A tyrosine in a loop of lactoylglutathione lyase lay at the heart of this binding site, with backbone groups and charged side chains around it. A 94-residue minibinder was varied against that surface, one swap per round, and each variant was compared with the parent, meaning the best design so far. All structures and outcomes were computed predictions, and none was measured at the bench.

Target sequence: MNNRIALTTLIVHDYDETIAFYTQKLGFHLIEDVQIPKEHKRWVIISPNQSKENGLVLGKAKNDLESKAVGNQTGGRVFLFLYTDDFWYDYNRFKENGVHFIRPPKKESYGTVAVFEDLYGNLWDLLEPKK

Starting binder: SYRKRLKERLSDLFSELFALVGAEKPDAGKVKETIEKILKTLRDMISLEPLQFFKFKLARLRAYRKRNSDNPEVAAVIEEGMKKLREIIKEKAQ

At the start, the binder's first helix ran past target Glu96, His100 and Leu123. Its third helix reached from target Lys25 across the Tyr120 loop to Asn72.

Round 1 was F53D, which our computational screen predicted to strengthen binding greatly. Phe53, on the binder's third helix, had lacked a steady partner, whereas Asp53 formed a salt bridge with target Lys25. An acid beside that lysine probably put an idle position to use. Binder Phe18 also picked up packing against target Ile102. This variant became the parent.

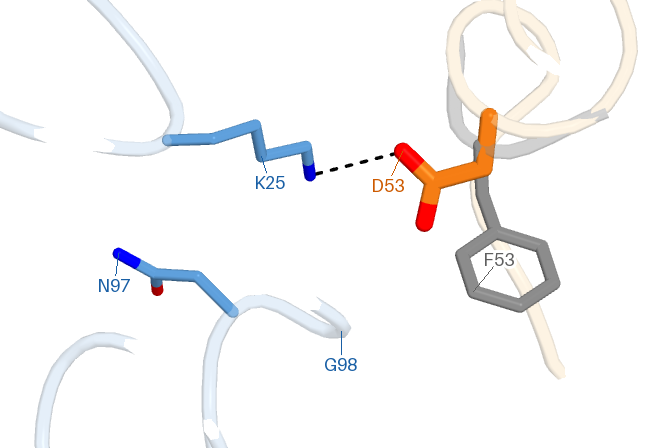
F53D, with the old side chain in gray, the new one in orange, and target Lys25, Asn97 and Gly98 in blue. These views use one predicted model apiece and draw its polar contacts as dashes; the description keeps to bonds found in a majority of the models.

With R67L in round 2, the binder was expected to hold the target far less avidly. In this parent, Arg67 on the third helix rested against target Asn72, and leucine did the same. The swap removed a charge and shortened the side chain, but the contacts did not explain so large a drop. Arg67 stayed.

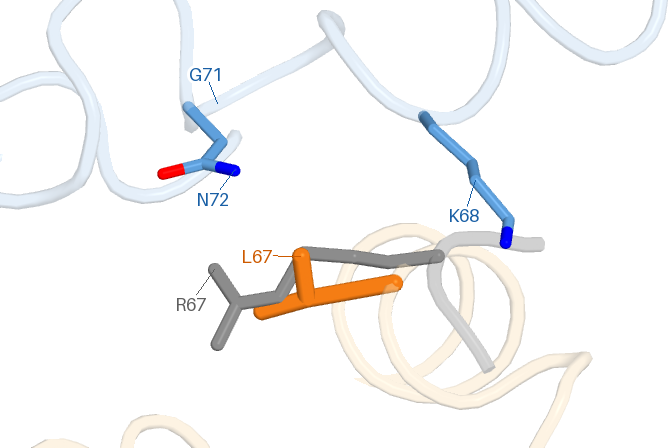
R67L beside target Lys68, Gly71 and Asn72.

R67V, in round 3, made predicted binding much weaker. Valine also kept the contact with target Asn72. Elsewhere, binder Arg60 lost its packing against target Tyr120, while binder Arg62 met target His13. A β-branched residue may have sat poorly in the helix, though that would not account for leucine. The swap was dropped.

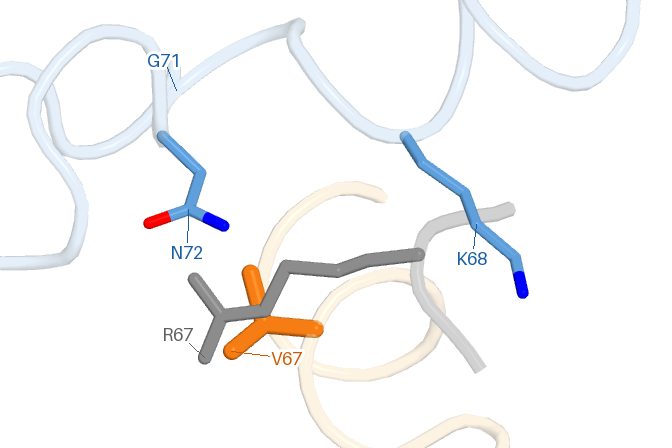
R67V beside target Lys68, Gly71 and Asn72.

In round 4, the screen predicted that F14M would strengthen binding. Both Phe14 and Met14, on the binder's first helix, lay against target His100. The flexible thioether may have fitted the histidine more comfortably than a rigid ring did, although no new contact showed this. The parent now carried F53D+F14M.

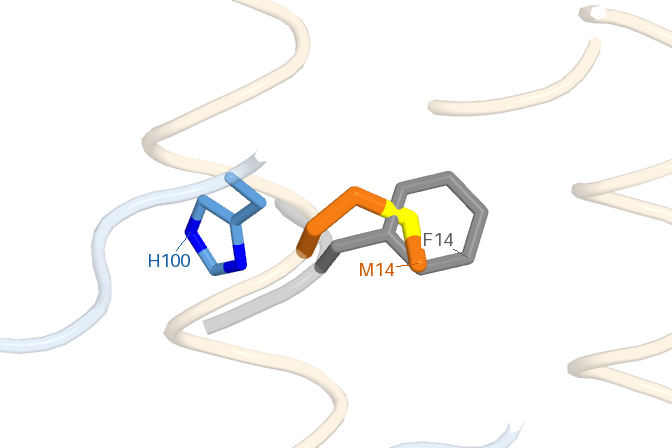
F14M next to target His100.

With A63S in round 5, the modelled binder held the target less avidly. Ala63 on the third helix had sat against target Tyr120. Serine kept that contact and added hydrogen bonds to the backbone of target Val70 and Tyr120, while binder Arg67 gained packing with target Gly71. The new bonds perhaps failed to repay the cost of taking a hydroxyl out of water and into a tight space. Alanine was retained.

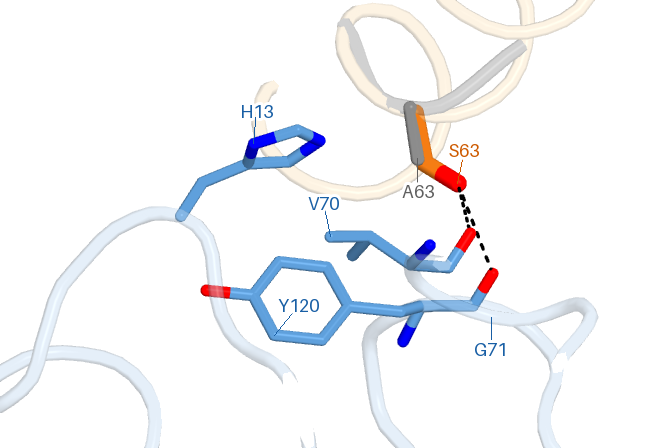
A63S among target His13, Val70, Gly71 and Tyr120.

K66V, in round 6, made little difference to computed binding. Lys66 on the binder's third helix had leaned on target His13 and Ser67. Valine touched both and also target Lys68, and binder Arg62 reached His13 as well. The charge at position 66 seemed dispensable, but the parent stayed as it was.

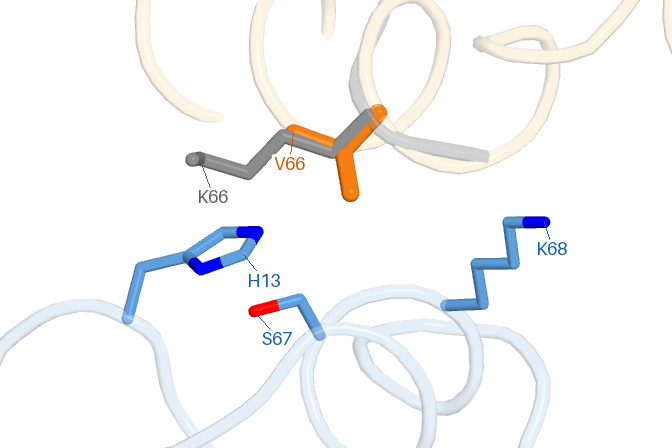
K66V with target His13, Ser67 and Lys68.

In round 7, K7T was predicted to leave binding essentially unchanged. Lys7, on the binder's first helix, had donated a hydrogen bond to the backbone of target Glu96, and the shorter threonine found no lasting contact. That bond from a flexible side chain was probably worth little. The swap was not carried forward.

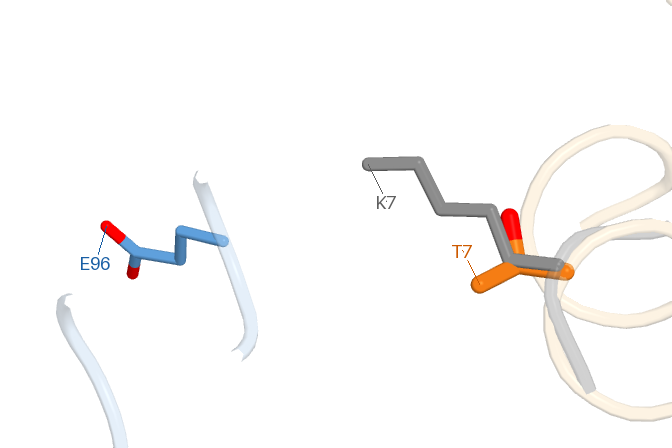
K7T near target Glu96.

With K66H in round 8, the binder was expected to bind much as before. Histidine covered target His13 and Ser67 as lysine had. Binder Arg62 gained contact with His13, and binder Arg67 gained a hydrogen bond to the backbone of target Gly71, with no evident net benefit. Position 66 appeared tolerant of quite different shapes, and the parent kept its lysine.

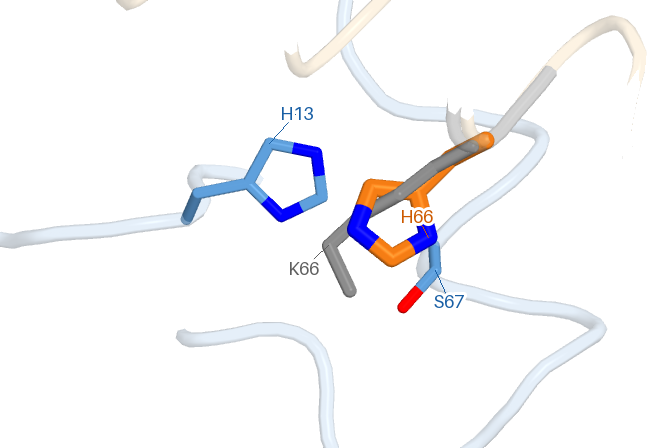
K66H with target His13 and Ser67.

Round 9 returned to R67L, now on the F53D+F14M parent, and the swap made predicted binding far weaker. Here binder Arg67 hydrogen-bonded to the backbone of target Val70 and Tyr120 besides resting on Asn72. Leucine kept only the Asn72 contact. The lost bonds were unlikely to be the whole explanation, since leucine had also fared badly in round 2, when the parent lacked them. Arg67 remained.

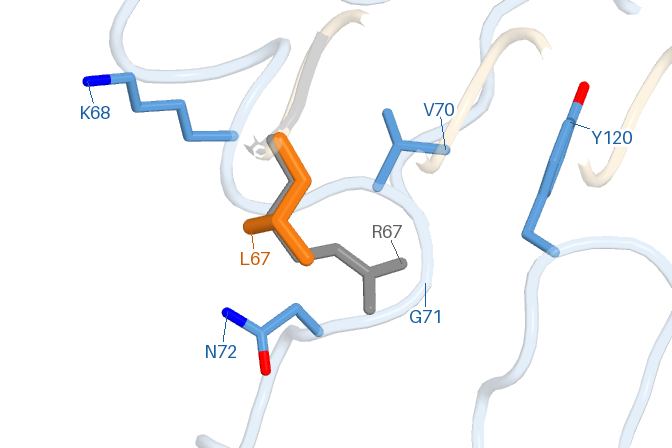
R67L among target Lys68, Val70, Gly71, Asn72 and Tyr120.

In round 10, the screen predicted that R60M would weaken binding sharply. Arg60, on the binder's third helix, had formed a salt bridge with target Glu117, hydrogen-bonded to the backbone of Asp118 and Leu119, and lain against Glu117, Tyr120 and Gly121. Methionine offered only packing against Glu117 and Leu119, and binder Ser11 lost a hydrogen bond to target His100. Giving up both the polar attachment to this loop and the contact with its tyrosine probably caused the drop. The swap was discarded.

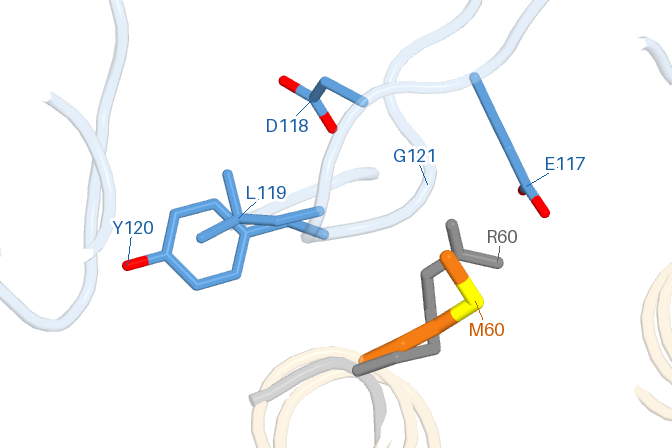
R60M against target Glu117, Asp118, Leu119, Tyr120 and Gly121.

With F56V in round 11, the binder was predicted to bind less avidly. The ring of Phe56, on the third helix, had spanned target Ala20, Phe21, Lys25 and Leu119. Valine reached only Phe21 and Leu119, so it seemed too small to cover this largely nonpolar patch. The parent kept Phe56.

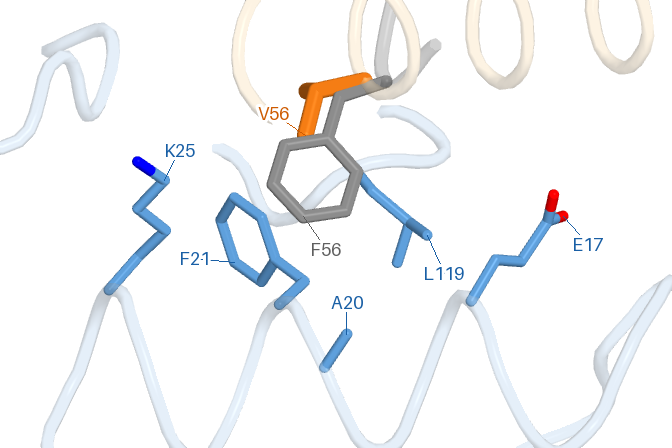
F56V with target Glu17, Ala20, Phe21, Lys25 and Leu119.

R67V, repeated on the current parent in round 12, made computed binding much weaker. Binder Arg67's hydrogen bonds to the backbone of target Val70 and Tyr120 disappeared, and valine merely grazed target Lys68, Val70 and Asn72. A short aliphatic side chain apparently presented too little surface to this loop. The parent was unchanged.

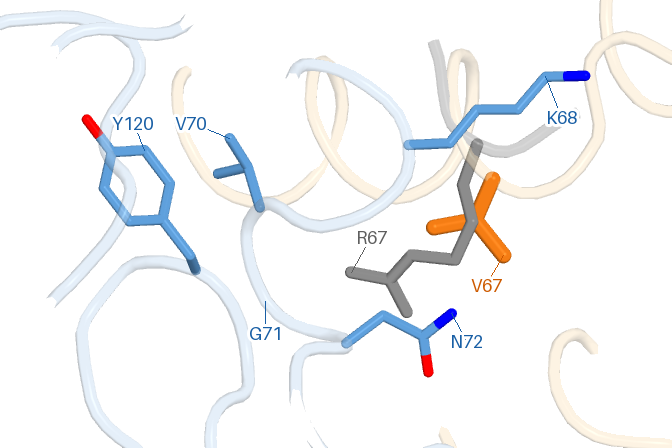
R67V among target Lys68, Val70, Gly71, Asn72 and Tyr120.

In round 13, A63D was predicted to weaken binding severely. The variant could not be placed on the target with confidence, so there were no new contacts to interpret. Binder Ala63 had sat directly against target Tyr120, and a larger, charged group plausibly could not be accommodated there. Alanine stayed.

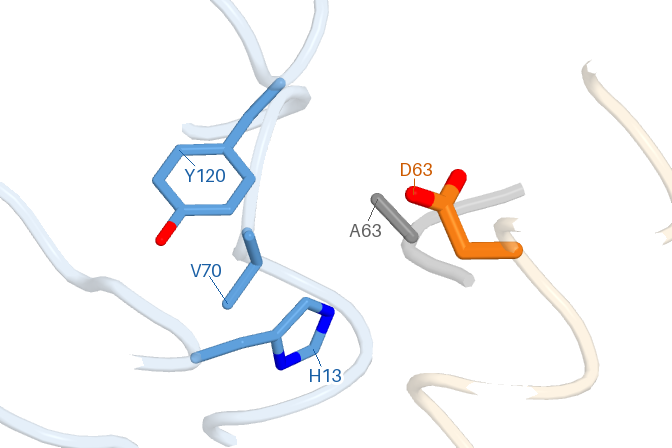
A63D with target His13, Val70 and Tyr120.

With D70W in round 14, the binder was expected to hold the target far less avidly. Asp70, in the loop after the binder's third helix, had formed a salt bridge with target Lys68. Tryptophan made no consistent contact despite its size. The likely cost was trading a charge pair for a bulky ring with no partner, and the swap was set aside.

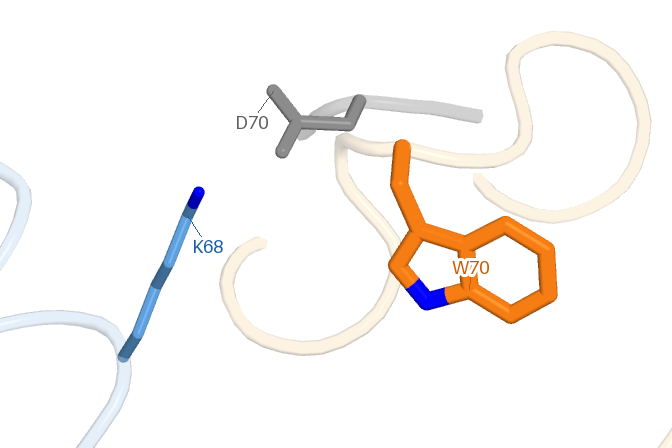
D70W near target Lys68.

F18R, in round 15, made predicted binding stronger. Phe18 on the binder's first helix had lain against target Ile102 and Leu123. Arginine kept the Leu123 contact, packed and formed a salt bridge with target Glu117, and hydrogen-bonded to the backbone of target Gly121. Its nonpolar stem and charged tip seemed to suit this border between greasy and acidic surface.

Other contacts shifted too. Binder Ser69 gained a hydrogen bond to target Asp64, and binder Asp70 came close to the like charge of that same residue. Binder Met14 no longer touched target His100, and binder Arg60 lost its packing with Glu117 while keeping the salt bridge. The parent became F53D+F14M+F18R.

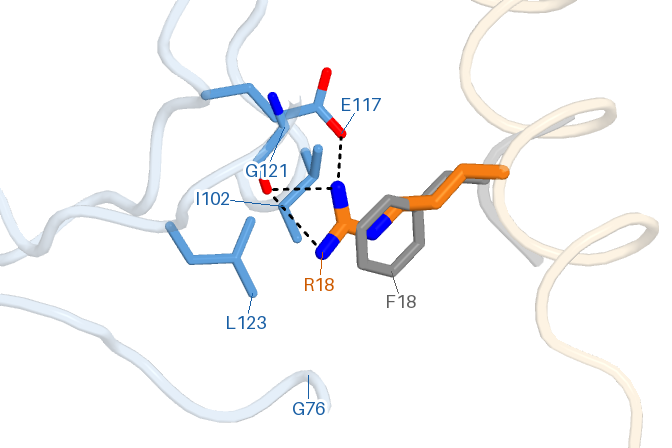
F18R among target Gly76, Ile102, Glu117, Gly121 and Leu123.

In round 16, the screen predicted that S69G would leave binding about the same. Glycine in the binder's loop gave up the hydrogen bond to target Asp64, but binder Asp70 also ceased to sit near that acid. The lost bond and the eased repulsion may have cancelled, or both may have been minor. Ser69 was kept.

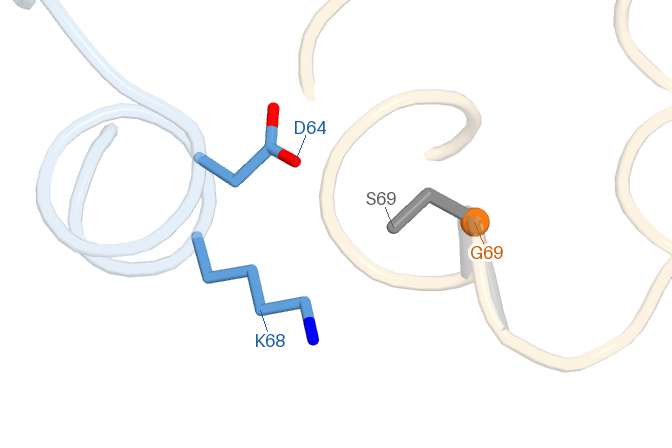
S69G near target Asp64 and Lys68.

With R60H in round 17, the modelled binder bound about as well as before. Histidine lost arginine's salt bridge to target Glu117 and its bond to the Asp118 backbone, yet it packed against target Glu117, Leu119 and Tyr120, with a main-chain hydrogen bond to Leu119. Unlike methionine, it thus kept the tyrosine contact and a polar link to the loop. Binder Arg18, now paired with Glu117, may also have made a charge at position 60 less necessary.

Elsewhere, binder Arg3 gained a salt bridge with target Glu96, Met14 regained target His100, and Arg67 bonded to the target's Gly71 backbone, while binder Ser69 and Asp70 parted from target Asp64. The parent retained Arg60.

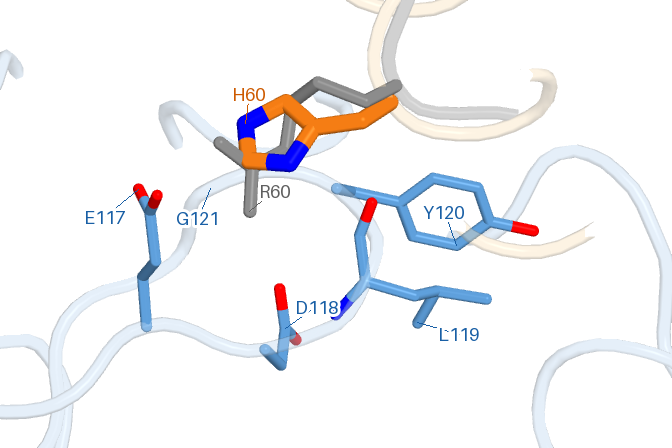
R60H against target Glu117, Asp118, Leu119, Tyr120 and Gly121.

A63I, in round 18, made computed binding far weaker. Binder Ala63 had only brushed target His13, Val70 and Tyr120 in this parent, and isoleucine pressed against them all. Although binder Arg67 gained a bond to the target's Gly71 backbone, binder Arg18 lost its hold on target Gly121 and Leu123, and binder Lys66 left target Ser67. The added bulk probably pushed neighbouring parts of the interface out of position. The swap was dropped.

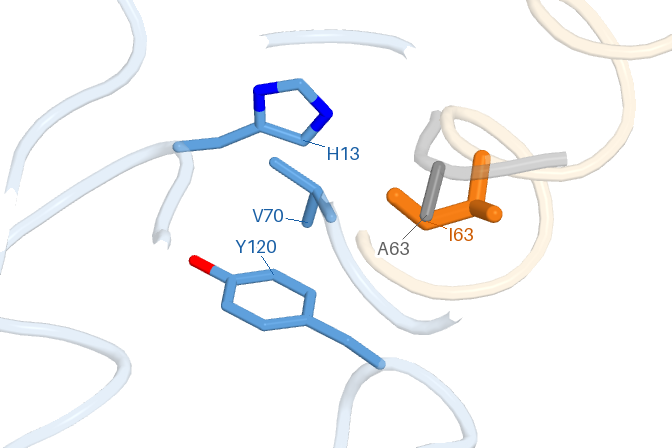
A63I with target His13, Val70 and Tyr120.

In round 19, R67F was predicted to leave binding roughly unchanged. Phenylalanine kept the contact with target Asn72 but lost arginine's packing with Lys68 and Gly71 and its backbone bonds to Val70 and Tyr120. Binder Arg60 and Arg62 gained packing with target Glu117 and His13, respectively, and binder Ser69 and Asp70 parted from target Asp64. A large, flat group may have stood in for arginine where leucine and valine could not, though those were tested on earlier parents. Arg67 was retained.

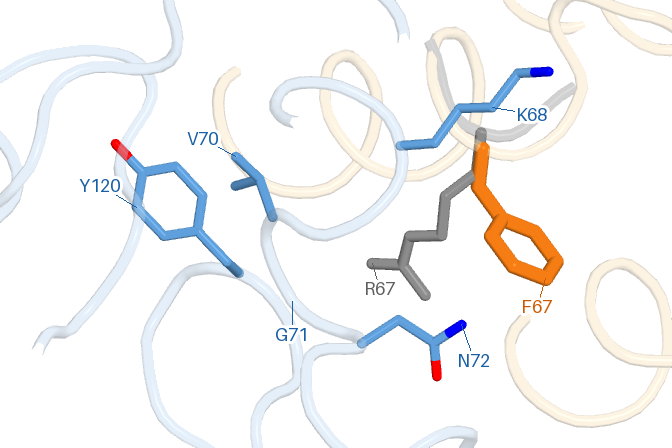
R67F among target Lys68, Val70, Gly71, Asn72 and Tyr120.

The best design of the series was the round 15 variant, F53D+F14M+F18R. It was predicted to bind far better than the start, and its interface was modelled with confidence.

Final binder: SYRKRLKERLSDLMSELRALVGAEKPDAGKVKETIEKILKTLRDMISLEPLQDFKFKLARLRAYRKRNSDNPEVAAVIEEGMKKLREIIKEKAQ

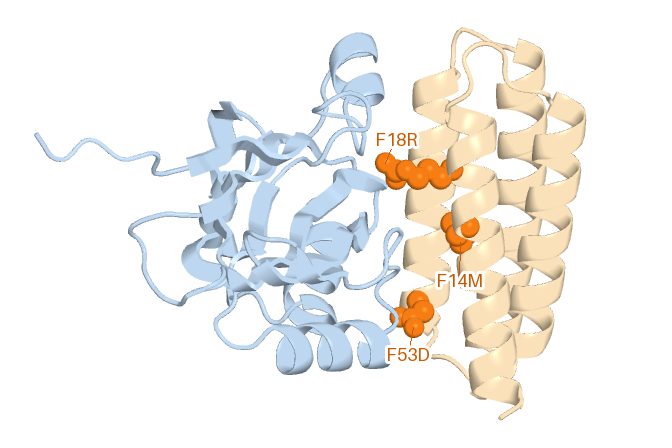
The final complex, with the target in pale blue, the binder in pale orange and the side chains that differ from the start as orange spheres.

Overall, the predictions favored a helix lying close across target Tyr120, flanked by acids: binder Asp53 for target Lys25 and binder Asp70 for target Lys68. Between them, binder position 56 did better with a broad hydrophobic ring, and position 63 did best with alanine. Position 60 suited arginine, or histidine with Arg18 present, both of which engaged the Tyr120 loop. Position 67 suited a large side chain with a flat end, either arginine or, in the last parent, phenylalanine. On the first helix, the predictions preferred Arg18 facing target Glu117 and, for less clear reasons, Met14. Binder Ser11 and Ser15 bonded to target His100, and binder Arg62 to target Glu17, but these were never varied.

Binder positions 7, 66 and 69 tolerated the swaps tried. The predictions argued against larger or polar residues at 63, aliphatic replacements at 60 and 67, a small side chain at 56, and bulky aromatics in place of the acids facing the target's lysines.